# Tuning a minibinder against a bacterial toxin

The target is a bacterial toxin, or one domain of it: MSIRWDPLKNEWLKRTRGISFEDILRAPFVAIEQHPKRPNQKLMLFEREGYIWVVPYVENGEEVFLKTLFPSRMYTKKWIRGELE

The starting minibinder: SEAERRFREMLKGARSLVDDIVMIAMDFKGMSEEEALRKARRQAIRELIKIYEGGGEPSPEKRRRMEEAVDEAIRRYREKHQ

Structure prediction before any mutation:
């Protein structure tokens, strides 16, 4: 399995949100969820500093392409309640 | 030209920022498209300033180009999602 992303997007995430794809992939993995609106996308969920970060991605065979990353209050609440597995 | 190349790069980045912000606002926070696009304009301009200026302020001309890039990204988004 290979994990890929747009290098320009990754640089912009570092500058705007203070975190890169490399950084989030090193954080504790929590769960996989379905994208609520996009049937071809799934979500990787990671815990970082007490908050859940969401990484939407697409799959193509053995490749995974990461789209973006953002913190989520809703998934953080679910995580605290033990609702994310 | 160098100036043209830099603007094309900024436009590509603005499209990525707008798409990202609108998706989060609509798909995860339940905003309408119009509200999401208004939020995306404000946020994408702030993020471009962060990217290109760090902690500084852009010149008036550079700010106009950032706003132009974001406004073009929004126009493209609307055309794509008619």
């Amino acid at each position: 399995m290979s994990i890929r992303w747009d290098p320009l997007k990754n640089e912009w995430l570092k500058r705007t949100r203070g975190i890169s794809f490399e950084d989030i992939l090193r954080a504790p993995f929590v769960a996989i969820e379905q994208h609520p609106k996009r049937p071809n996308q799934k979500l990787m969920l990671f815990e970082r500093e007490g908050y859940i970060w969401v990484v939407p991605y697409v799959e193509n065979g053995e490749e995974v392409f990461l789209k973006t990353l953002f913190p989520s209050r809703m998934y953080t609440k679910k995580w605290i309640r033990g609702e994310l597995e | 030209s160098e100036a043209e190349r830099r603007f094309r790069e900024m436009l590509k980045g603005a499209r990525s920022l707008v798409d990202d912000i609108v998706m989060i606002a609509m798909d995860f926070k339940g905003m309408s498209e119009e509200e999401a696009l208004r939020k995306a304009r404000r946020q994408a301009i702030r993020e471009l300033i962060k990217i290109y200026e760090g902690g500084g302020e852009p010149s008036p001309e550079k700010r106009r180009r950032m706003e132009e890039a974001v406004d073009e990204a929004i126009r493209r988004y609307r055309e794509k999602h008619q």

All structures and binding changes here are computed predictions, not laboratory measurements.

## 1. E9V+F28Q

Problem: In the binder's first helix, Glu9 has no steady partner, while Phe28 nestles against target His35, Pro36, Leu43, Phe70 and Tyr75. How would you characterise the predicted outcome of E9V+F28Q?

Solution: Predicted binding is greatly impaired, and the starting design remains the parent. The mutant cannot be placed reliably on the target, probably because polar glutamine is a poor replacement for a ring in this largely hydrophobic pocket.

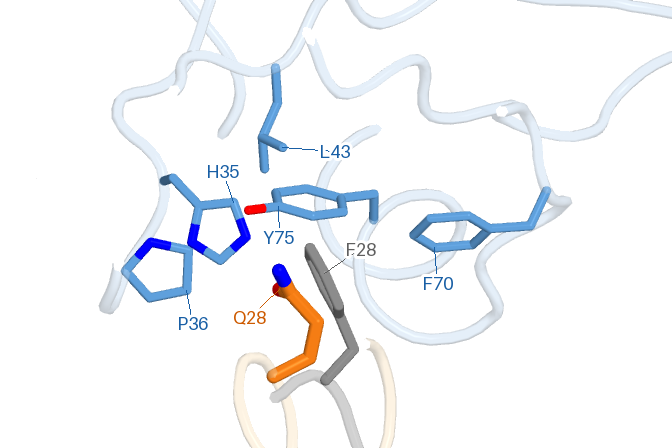
F28Q beside target His35, Pro36, Leu43, Phe70 and Tyr75, with the old side chain gray, the new one orange and target residues blue. Each close-up shows one of several predicted models, with close polar atoms joined by dashes; some don't hold up in repeat predictions, and the text doesn't count them.

## 2. A3E+E9I+R15P

Problem: Binder Ala3, Glu9 and Arg15, all in the first helix, make no lasting target contact. Is predicted binding gained or reduced with A3E+E9I+R15P?

Solution: Gained, and this mutant becomes the parent. The new residues also lack steady contacts, so they offer no direct explanation. Elsewhere, binder Met10 replaces Leu48 against target Trp12, and binder Glu47 gains a salt bridge to target Arg17.

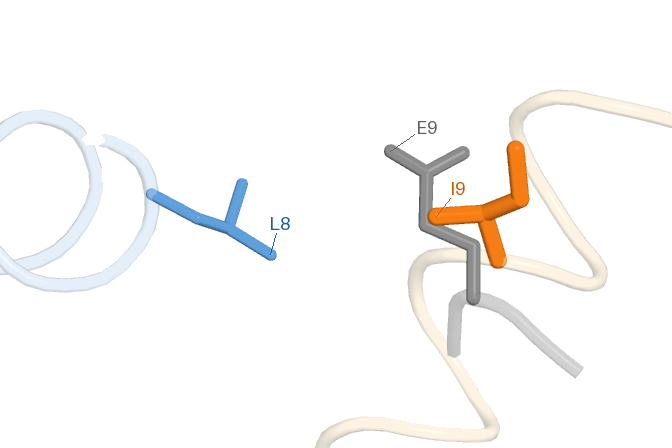
E9I near target Leu8.

## 3. F28R+E47S+E53G

Problem: Binder Phe28 fills the pocket, second-helix Glu47 contacts target Thr16 and Arg17, and binder loop residue Glu53 pairs with target Arg15 near Glu11. Is predicted binding preserved, improved or reduced following F28R+E47S+E53G?

Solution: Greatly reduced, so the parent stays. No dependable binding arrangement emerges. Putting a charge into the pocket while removing salt bridges could explain this, though the effects cannot be separated.

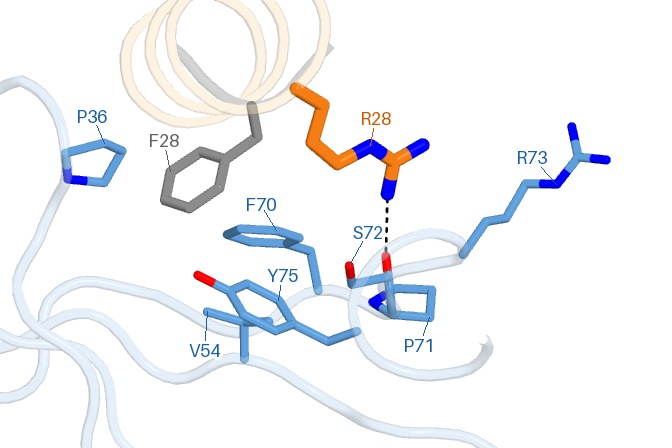
F28R with target Pro36, Val54, Phe70 and Tyr75.

## 4. G13V+L17F+D20E

Problem: Along the binder's first helix, Gly13 grazes target Trp12 and Leu17 rests on it. Binder Asp20 forms salt bridges with target Lys9 and Arg17 and a hydrogen bond with Thr68. Which direction does predicted affinity move with G13V+L17F+D20E?

Solution: Downward, and the parent is kept. Binder Glu20 retains the polar contacts, while Val13 and Phe17 both meet target Trp12 and binder Met10 leaves it. Enlarging neighbouring side chains together may crowd this face.

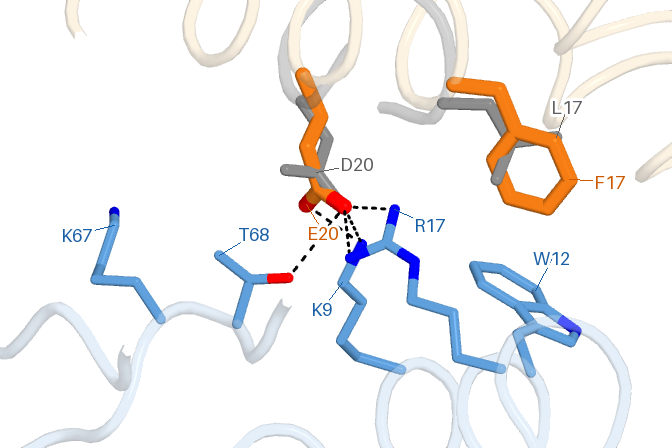
D20E and L17F with target Lys9, Trp12, Arg17 and Thr68.

## 5. M10A+S16A+D27N

Problem: In the binder's first helix, Met10 touches target Trp12, Ser16 brushes target Lys9, and Asp27 lies against target His35 and Lys37 while pairing with Arg38. How would you characterise the predicted outcome of M10A+S16A+D27N?

Solution: Predicted binding is severely impaired, leaving the parent in place. The mutant's position on the target becomes uncertain. Neutralising Asp27 beside a basic loop is a plausible cause, perhaps compounded by shortening Met10.

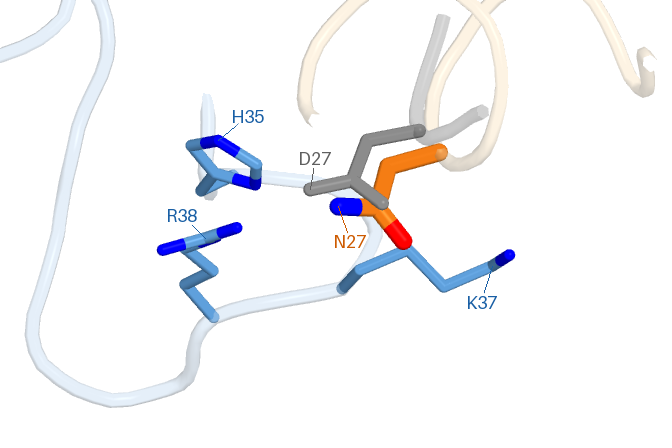
D27N laid onto the parent's pose, with target His35, Lys37 and Arg38.

## 6. G13V+M66I

Problem: Binder Gly13 just reaches target Trp12, and Met66, in the binder's third helix, has no steady target contact. Is predicted binding gained or reduced with G13V+M66I?

Solution: Sharply reduced, so neither substitution is kept. Val13 presses on target Trp12, while binder Phe28 loses target Tyr75 and binder Glu47 loses target Thr16. Glycine may allow a closer approach than branched valine, although M66I could also disturb the fold.

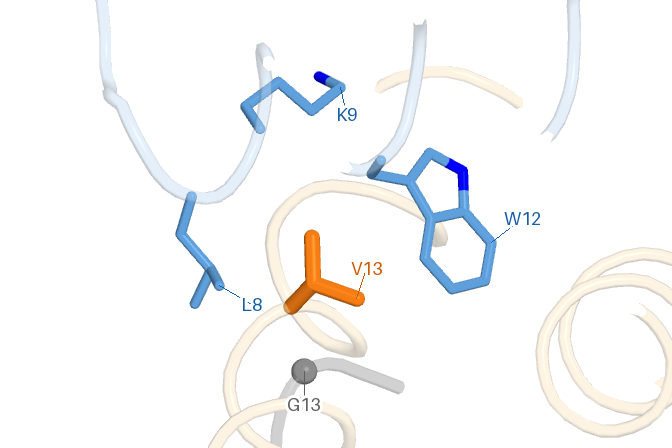
G13V with target Leu8, Lys9 and Trp12.

## 7. M26R+E47Q

Problem: Binder Met26, in the first helix, skims target Lys37, and binder Glu47 contacts target Thr16 and Arg17. Is predicted binding preserved, improved or reduced following M26R+E47Q?

Solution: Much reduced, and the parent stands. The binder docks differently, with Gln47 hydrogen-bonding to target Glu33 and the backbone of Gln34, and Arg26 finding no steady partner. A more positive binder may suit the original, basic site poorly.

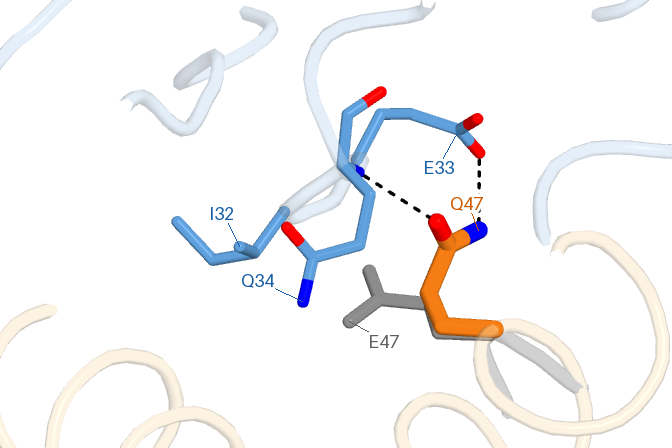
E47Q with target Ile32, Glu33 and Gln34, the parent laid onto the mutant's pose.

## 8. L17I+D27G

Problem: Binder Leu17 rests on target Trp12, and binder Asp27 engages target His35, Lys37 and Arg38. Which direction does predicted affinity move with L17I+D27G?

Solution: Steeply downward, so the parent is unchanged. Ile17 still meets target Trp12, but Gly27 only grazes the target loop, and binder Asp19 takes over the bridge to target Arg38. Glycine probably costs both local packing and helix stability.

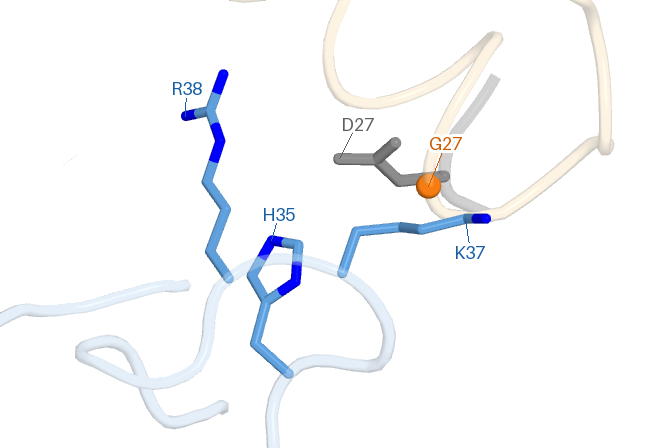
D27G with target His35, Lys37 and Arg38.

## 9. M10Y+M26K+E47P

Problem: Binder Met10 touches target Trp12, binder Met26 brushes target Lys37, and binder Glu47 contacts target Thr16 and Arg17. How would you characterise the predicted outcome of M10Y+M26K+E47P?

Solution: Predicted binding is impaired, and the parent stays. The binder relocates, bringing Tyr10 against target Gln34 and Pro47 near target Ile32 and Gln34, while Lys26 lacks a steady contact. Proline may distort the second helix, and the basic target loop may repel lysine.

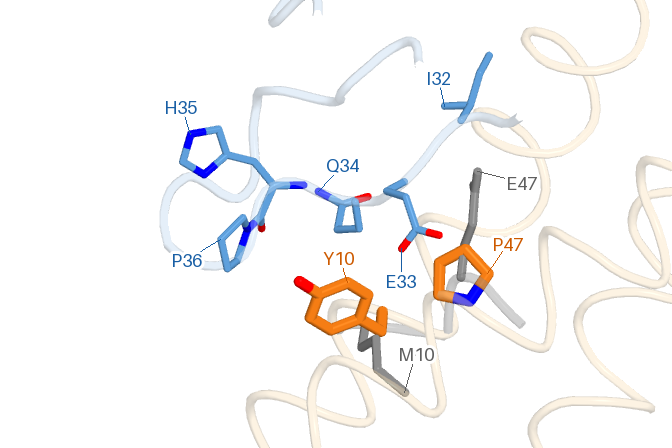
E47P and M10Y with target Ile32 through Pro36, the parent laid onto the mutant's pose.

## 10. L17F+E47D

Problem: Binder Leu17 lies on target Trp12, while binder Glu47 touches target Thr16 and pairs with Arg17. Is predicted binding gained or reduced with L17F+E47D?

Solution: Gained, and both substitutions enter the parent. Phe17 sits against target Trp12, and Asp47 keeps target Thr16 but gives up the salt bridge. Binder Ser16 now hydrogen-bonds to target Lys9, and binder Met23 reaches target His35 and Arg38. Aromatic packing may seat the helix better, though neither substitution is tested alone.

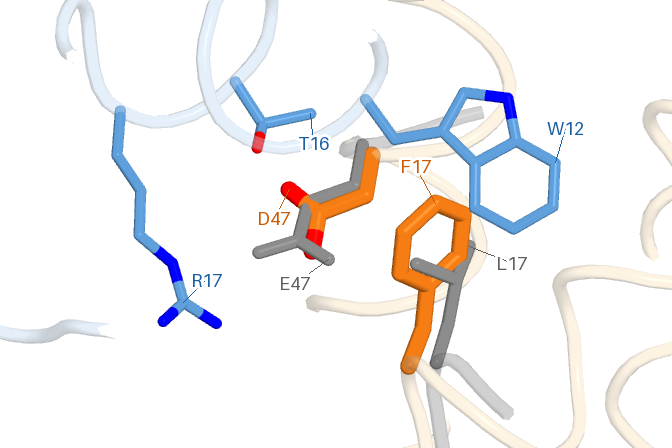
E47D and L17F with target Trp12, Thr16 and Arg17.

## 11. I24G+I51A

Problem: Binder Ile24, in the first helix, covers target Phe70. Binder Ile51, in the second, lies against target Trp12 and Arg15, with a backbone hydrogen bond to the latter. Is predicted binding preserved, improved or reduced following I24G+I51A?

Solution: Heavily reduced, so the parent is retained. Gly24 loses target Phe70, and Ala51 keeps its neighbours without the hydrogen bond. The smaller residues probably bury too little hydrophobic surface.

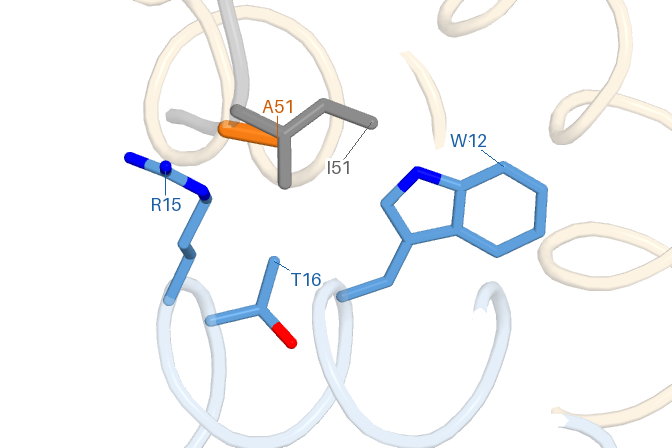
I51A with target Trp12, Arg15 and Thr16.

## 12. D27W+I51S

Problem: Binder Asp27 engages target His35, Lys37 and Arg38, and binder Ile51 contacts target Trp12 and Arg15. Which direction does predicted affinity move with D27W+I51S?

Solution: Far downward, and the parent stays. Trp27 touches only target Lys37, and Ser51 retains only the backbone hydrogen bond to target Arg15. Bulk seems no substitute for charge at binder position 27, and the packing lost at 51 probably adds to the cost.

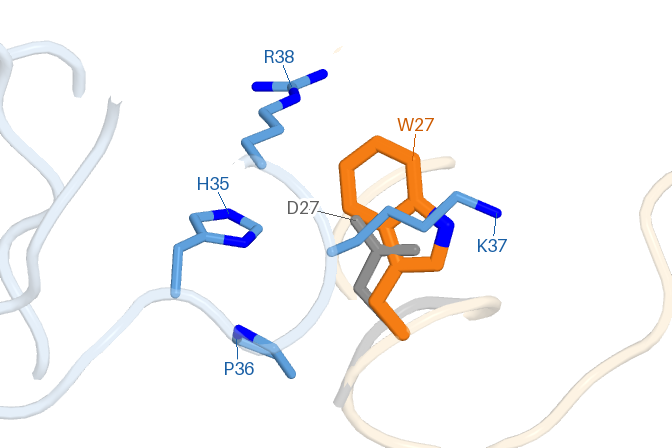
D27W with target His35, Pro36, Lys37 and Arg38.

## 13. F17Y+F28Y+E53D

Problem: Binder Phe17 meets target Trp12, binder Phe28 occupies the pocket, and binder Glu53 pairs with target Arg15. How would you characterise the predicted outcome of F17Y+F28Y+E53D?

Solution: Predicted binding is greatly impaired, and nothing carries forward. Tyr17 keeps target Trp12, Tyr28 hydrogen-bonds to target His35 but loses Tyr75, and Asp53 lets go of target Arg15. Even conservative substitutions can matter: the hydroxyls may be costly to bury, and aspartate may be too short.

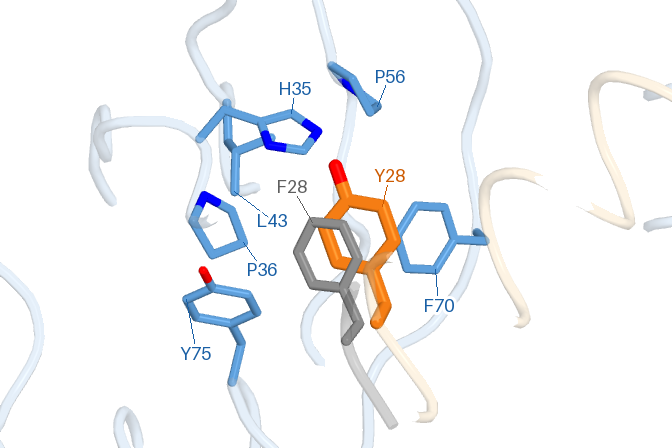
F28Y with target His35, Pro36, Leu43, Phe70 and Tyr75.

## 14. S16W+R63Y

Problem: Binder Ser16 hydrogen-bonds to target Lys9, while Arg63, in the binder's third helix, has no lasting target contact. Is predicted binding gained or reduced with S16W+R63Y?

Solution: Gained, making this mutant the parent. Trp16 spreads across target Asp6, Lys9 and Trp12, and binder Phe17 adds target Thr16, although binder Asp20 loses its bridge to target Lys9. Since Tyr63 makes no steady contact, the broad tryptophan ring is the likelier contributor.

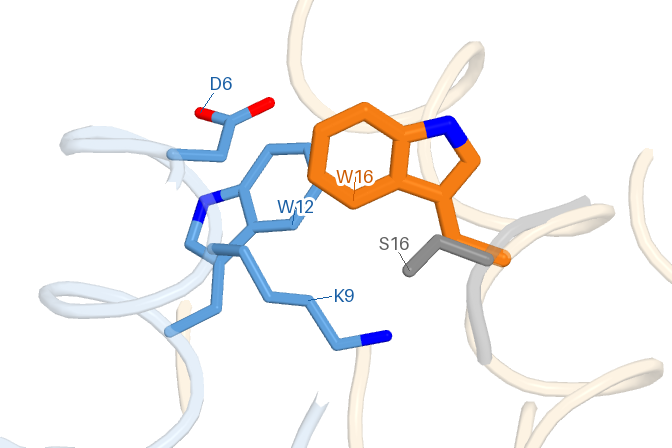
S16W with target Asp6, Lys9 and Trp12.

## 15. F17Y+I51Y

Problem: Binder Phe17 rests on target Trp12 and Thr16, and binder Ile51 on target Trp12 and Arg15. Is predicted binding preserved, improved or reduced following F17Y+I51Y?

Solution: Strongly reduced, so the parent stands. Tyr17 adds a hydrogen bond to target Thr16, and Tyr51 reaches target Glu11 but loses the backbone bond to Arg15. Despite the added contacts, these larger, more polar side chains probably fit poorly around target Trp12.

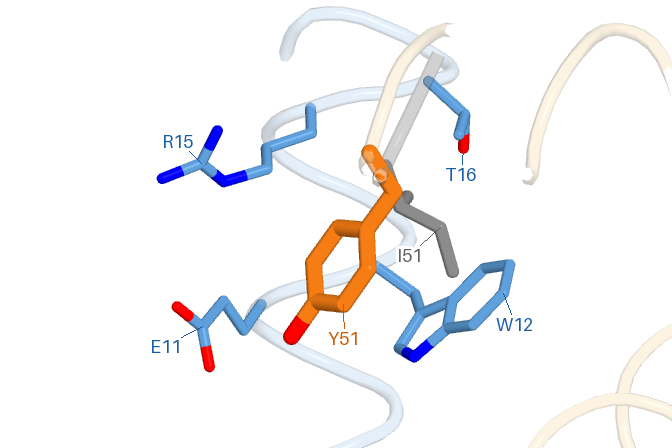
I51Y with target Glu11, Trp12, Arg15 and Thr16.

## 16. G13V+D20E

Problem: Binder Gly13 skims target Trp12, and binder Asp20 bonds with target Arg17 and Thr68. Which direction does predicted affinity move with G13V+D20E?

Solution: Sharply downward, and the parent is kept. Val13 contacts target Trp12 and Glu20 adds a bridge to target Lys9, but binder Ile51 and Glu53 lose, respectively, their packing and salt bridge with target Arg15. Every mutant containing G13V fares worse, suggesting that valine acts as a wedge, though it is never tested alone.

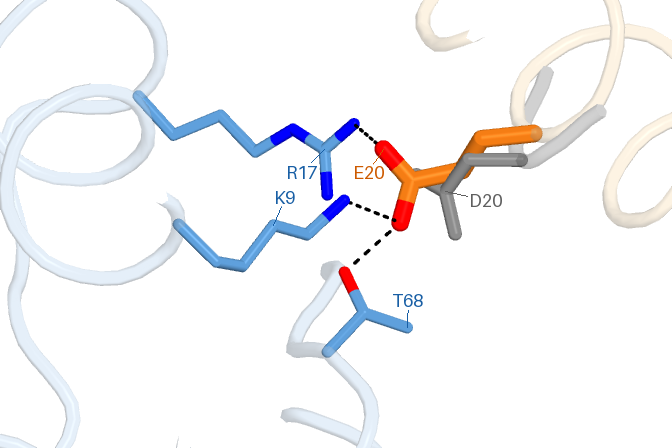
D20E with target Lys9, Arg17 and Thr68.

## 17. F17Y+I51V

Problem: Binder Phe17 and Ile51 share target Trp12 and also touch target Thr16 and Arg15, respectively. How would you characterise the predicted outcome of F17Y+I51V?

Solution: Predicted binding is impaired, so the parent remains. Val51 preserves the isoleucine's contacts, while Tyr17 loses target Thr16. The setback is milder than with F17Y+I51Y, suggesting that binder position 51 accepts a compact aliphatic side chain more readily than tyrosine.

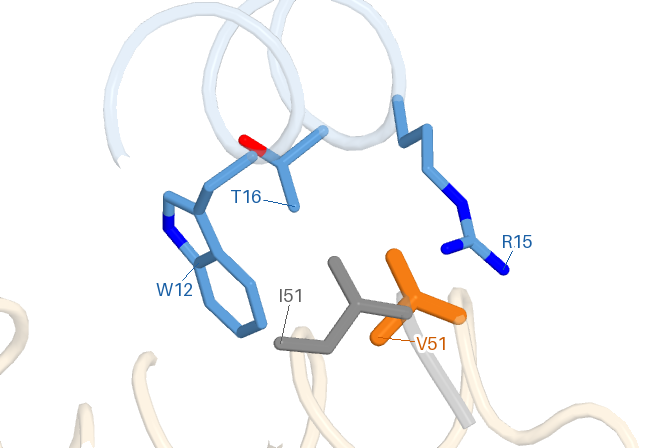
I51V with target Trp12, Arg15 and Thr16.

## 18. W16S+F17L

Problem: Binder Trp16 covers target Asp6, Lys9 and Trp12, and binder Phe17 covers target Trp12 and Thr16. Which direction does predicted affinity move with W16S+F17L, which restores the starting residues?

Solution: Downward, and the parent keeps both rings. Ser16 merely brushes target Lys9, and Leu17 touches only target Trp12. Binder Asp20 regains its bridge to target Lys9, but that apparently cannot replace the aromatic packing.

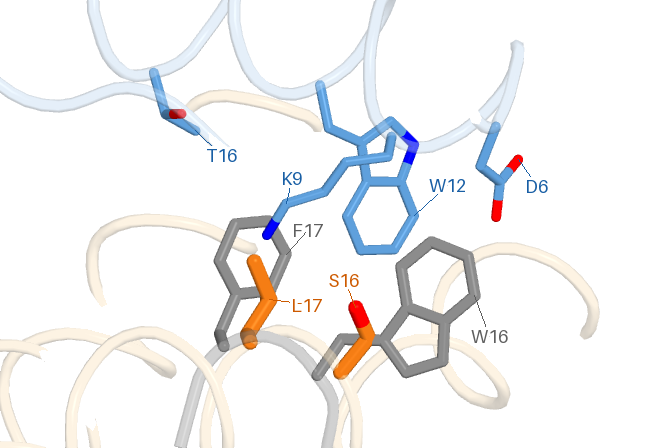
W16S and F17L with target Asp6, Lys9, Trp12 and Thr16.

## 19. D27P+E53P

Problem: Binder Asp27 pairs with target Arg38 beside His35 and Lys37, and binder Glu53 pairs with target Arg15. Is predicted binding preserved, improved or reduced following D27P+E53P?

Solution: Drastically reduced, and the parent stays. The mutant settles into no convincing position. Proline can form neither salt bridge, and at position 27 it probably also disrupts the binder's helix.

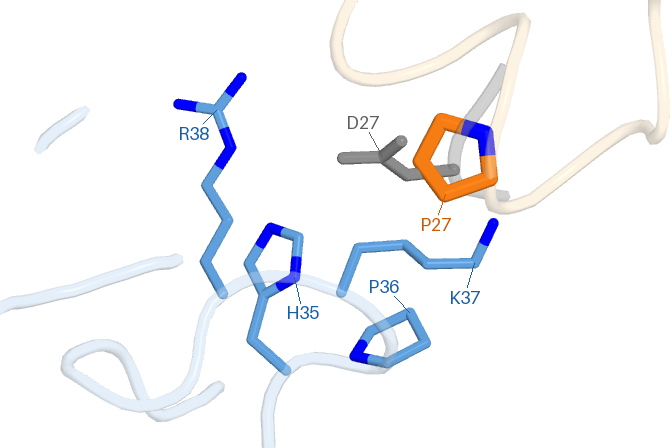
D27P laid onto the parent's pose, with target His35, Pro36, Lys37 and Arg38.

## What this target wants

Mutant 14 is the best design, combining A3E+E9I+R15P+S16W+L17F+E47D+R63Y. Its interface is confidently modelled, and its predicted binding is far better than that of the starting design.

Its sequence: SEEERRFRIMLKGAPWFVDDIVMIAMDFKGMSEEEALRKARRQAIRDLIKIYEGGGEPSPEKYRRMEEAVDEAIRRYREKHQ

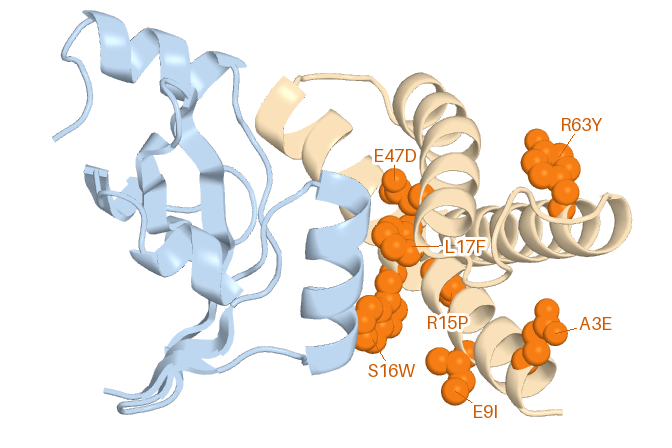
The whole final complex, with the target pale blue, the binder pale orange and side chains that differ from the start as orange spheres.

The predictions favor hydrophobic packing at two sites. Around target Trp12, they favor broad aromatic rings at binder Trp16 and Phe17, supported by aliphatic Ile51. At the other site, they favor binder Phe28 in the pocket lined by target His35, Pro36, Leu43, Phe70 and Tyr75, with binder Ile24 against target Phe70.

They also favor acids facing the target's arginines: binder Asp20, Asp27 and Glu53 pair with target Arg17, Arg38 and Arg15, respectively. Binder Asp47 and Lys50 rest on target Thr16, and a salt bridge from position 47 appears dispensable.

In the binder, the predictions disfavor valine at 13, tyrosine at 17, positive charge at 26, more polar residues at 28, loss of the acid at 27, and replacement of either isoleucine at 24 or 51. Because every mutant combines substitutions, these preferences for individual positions remain inferences.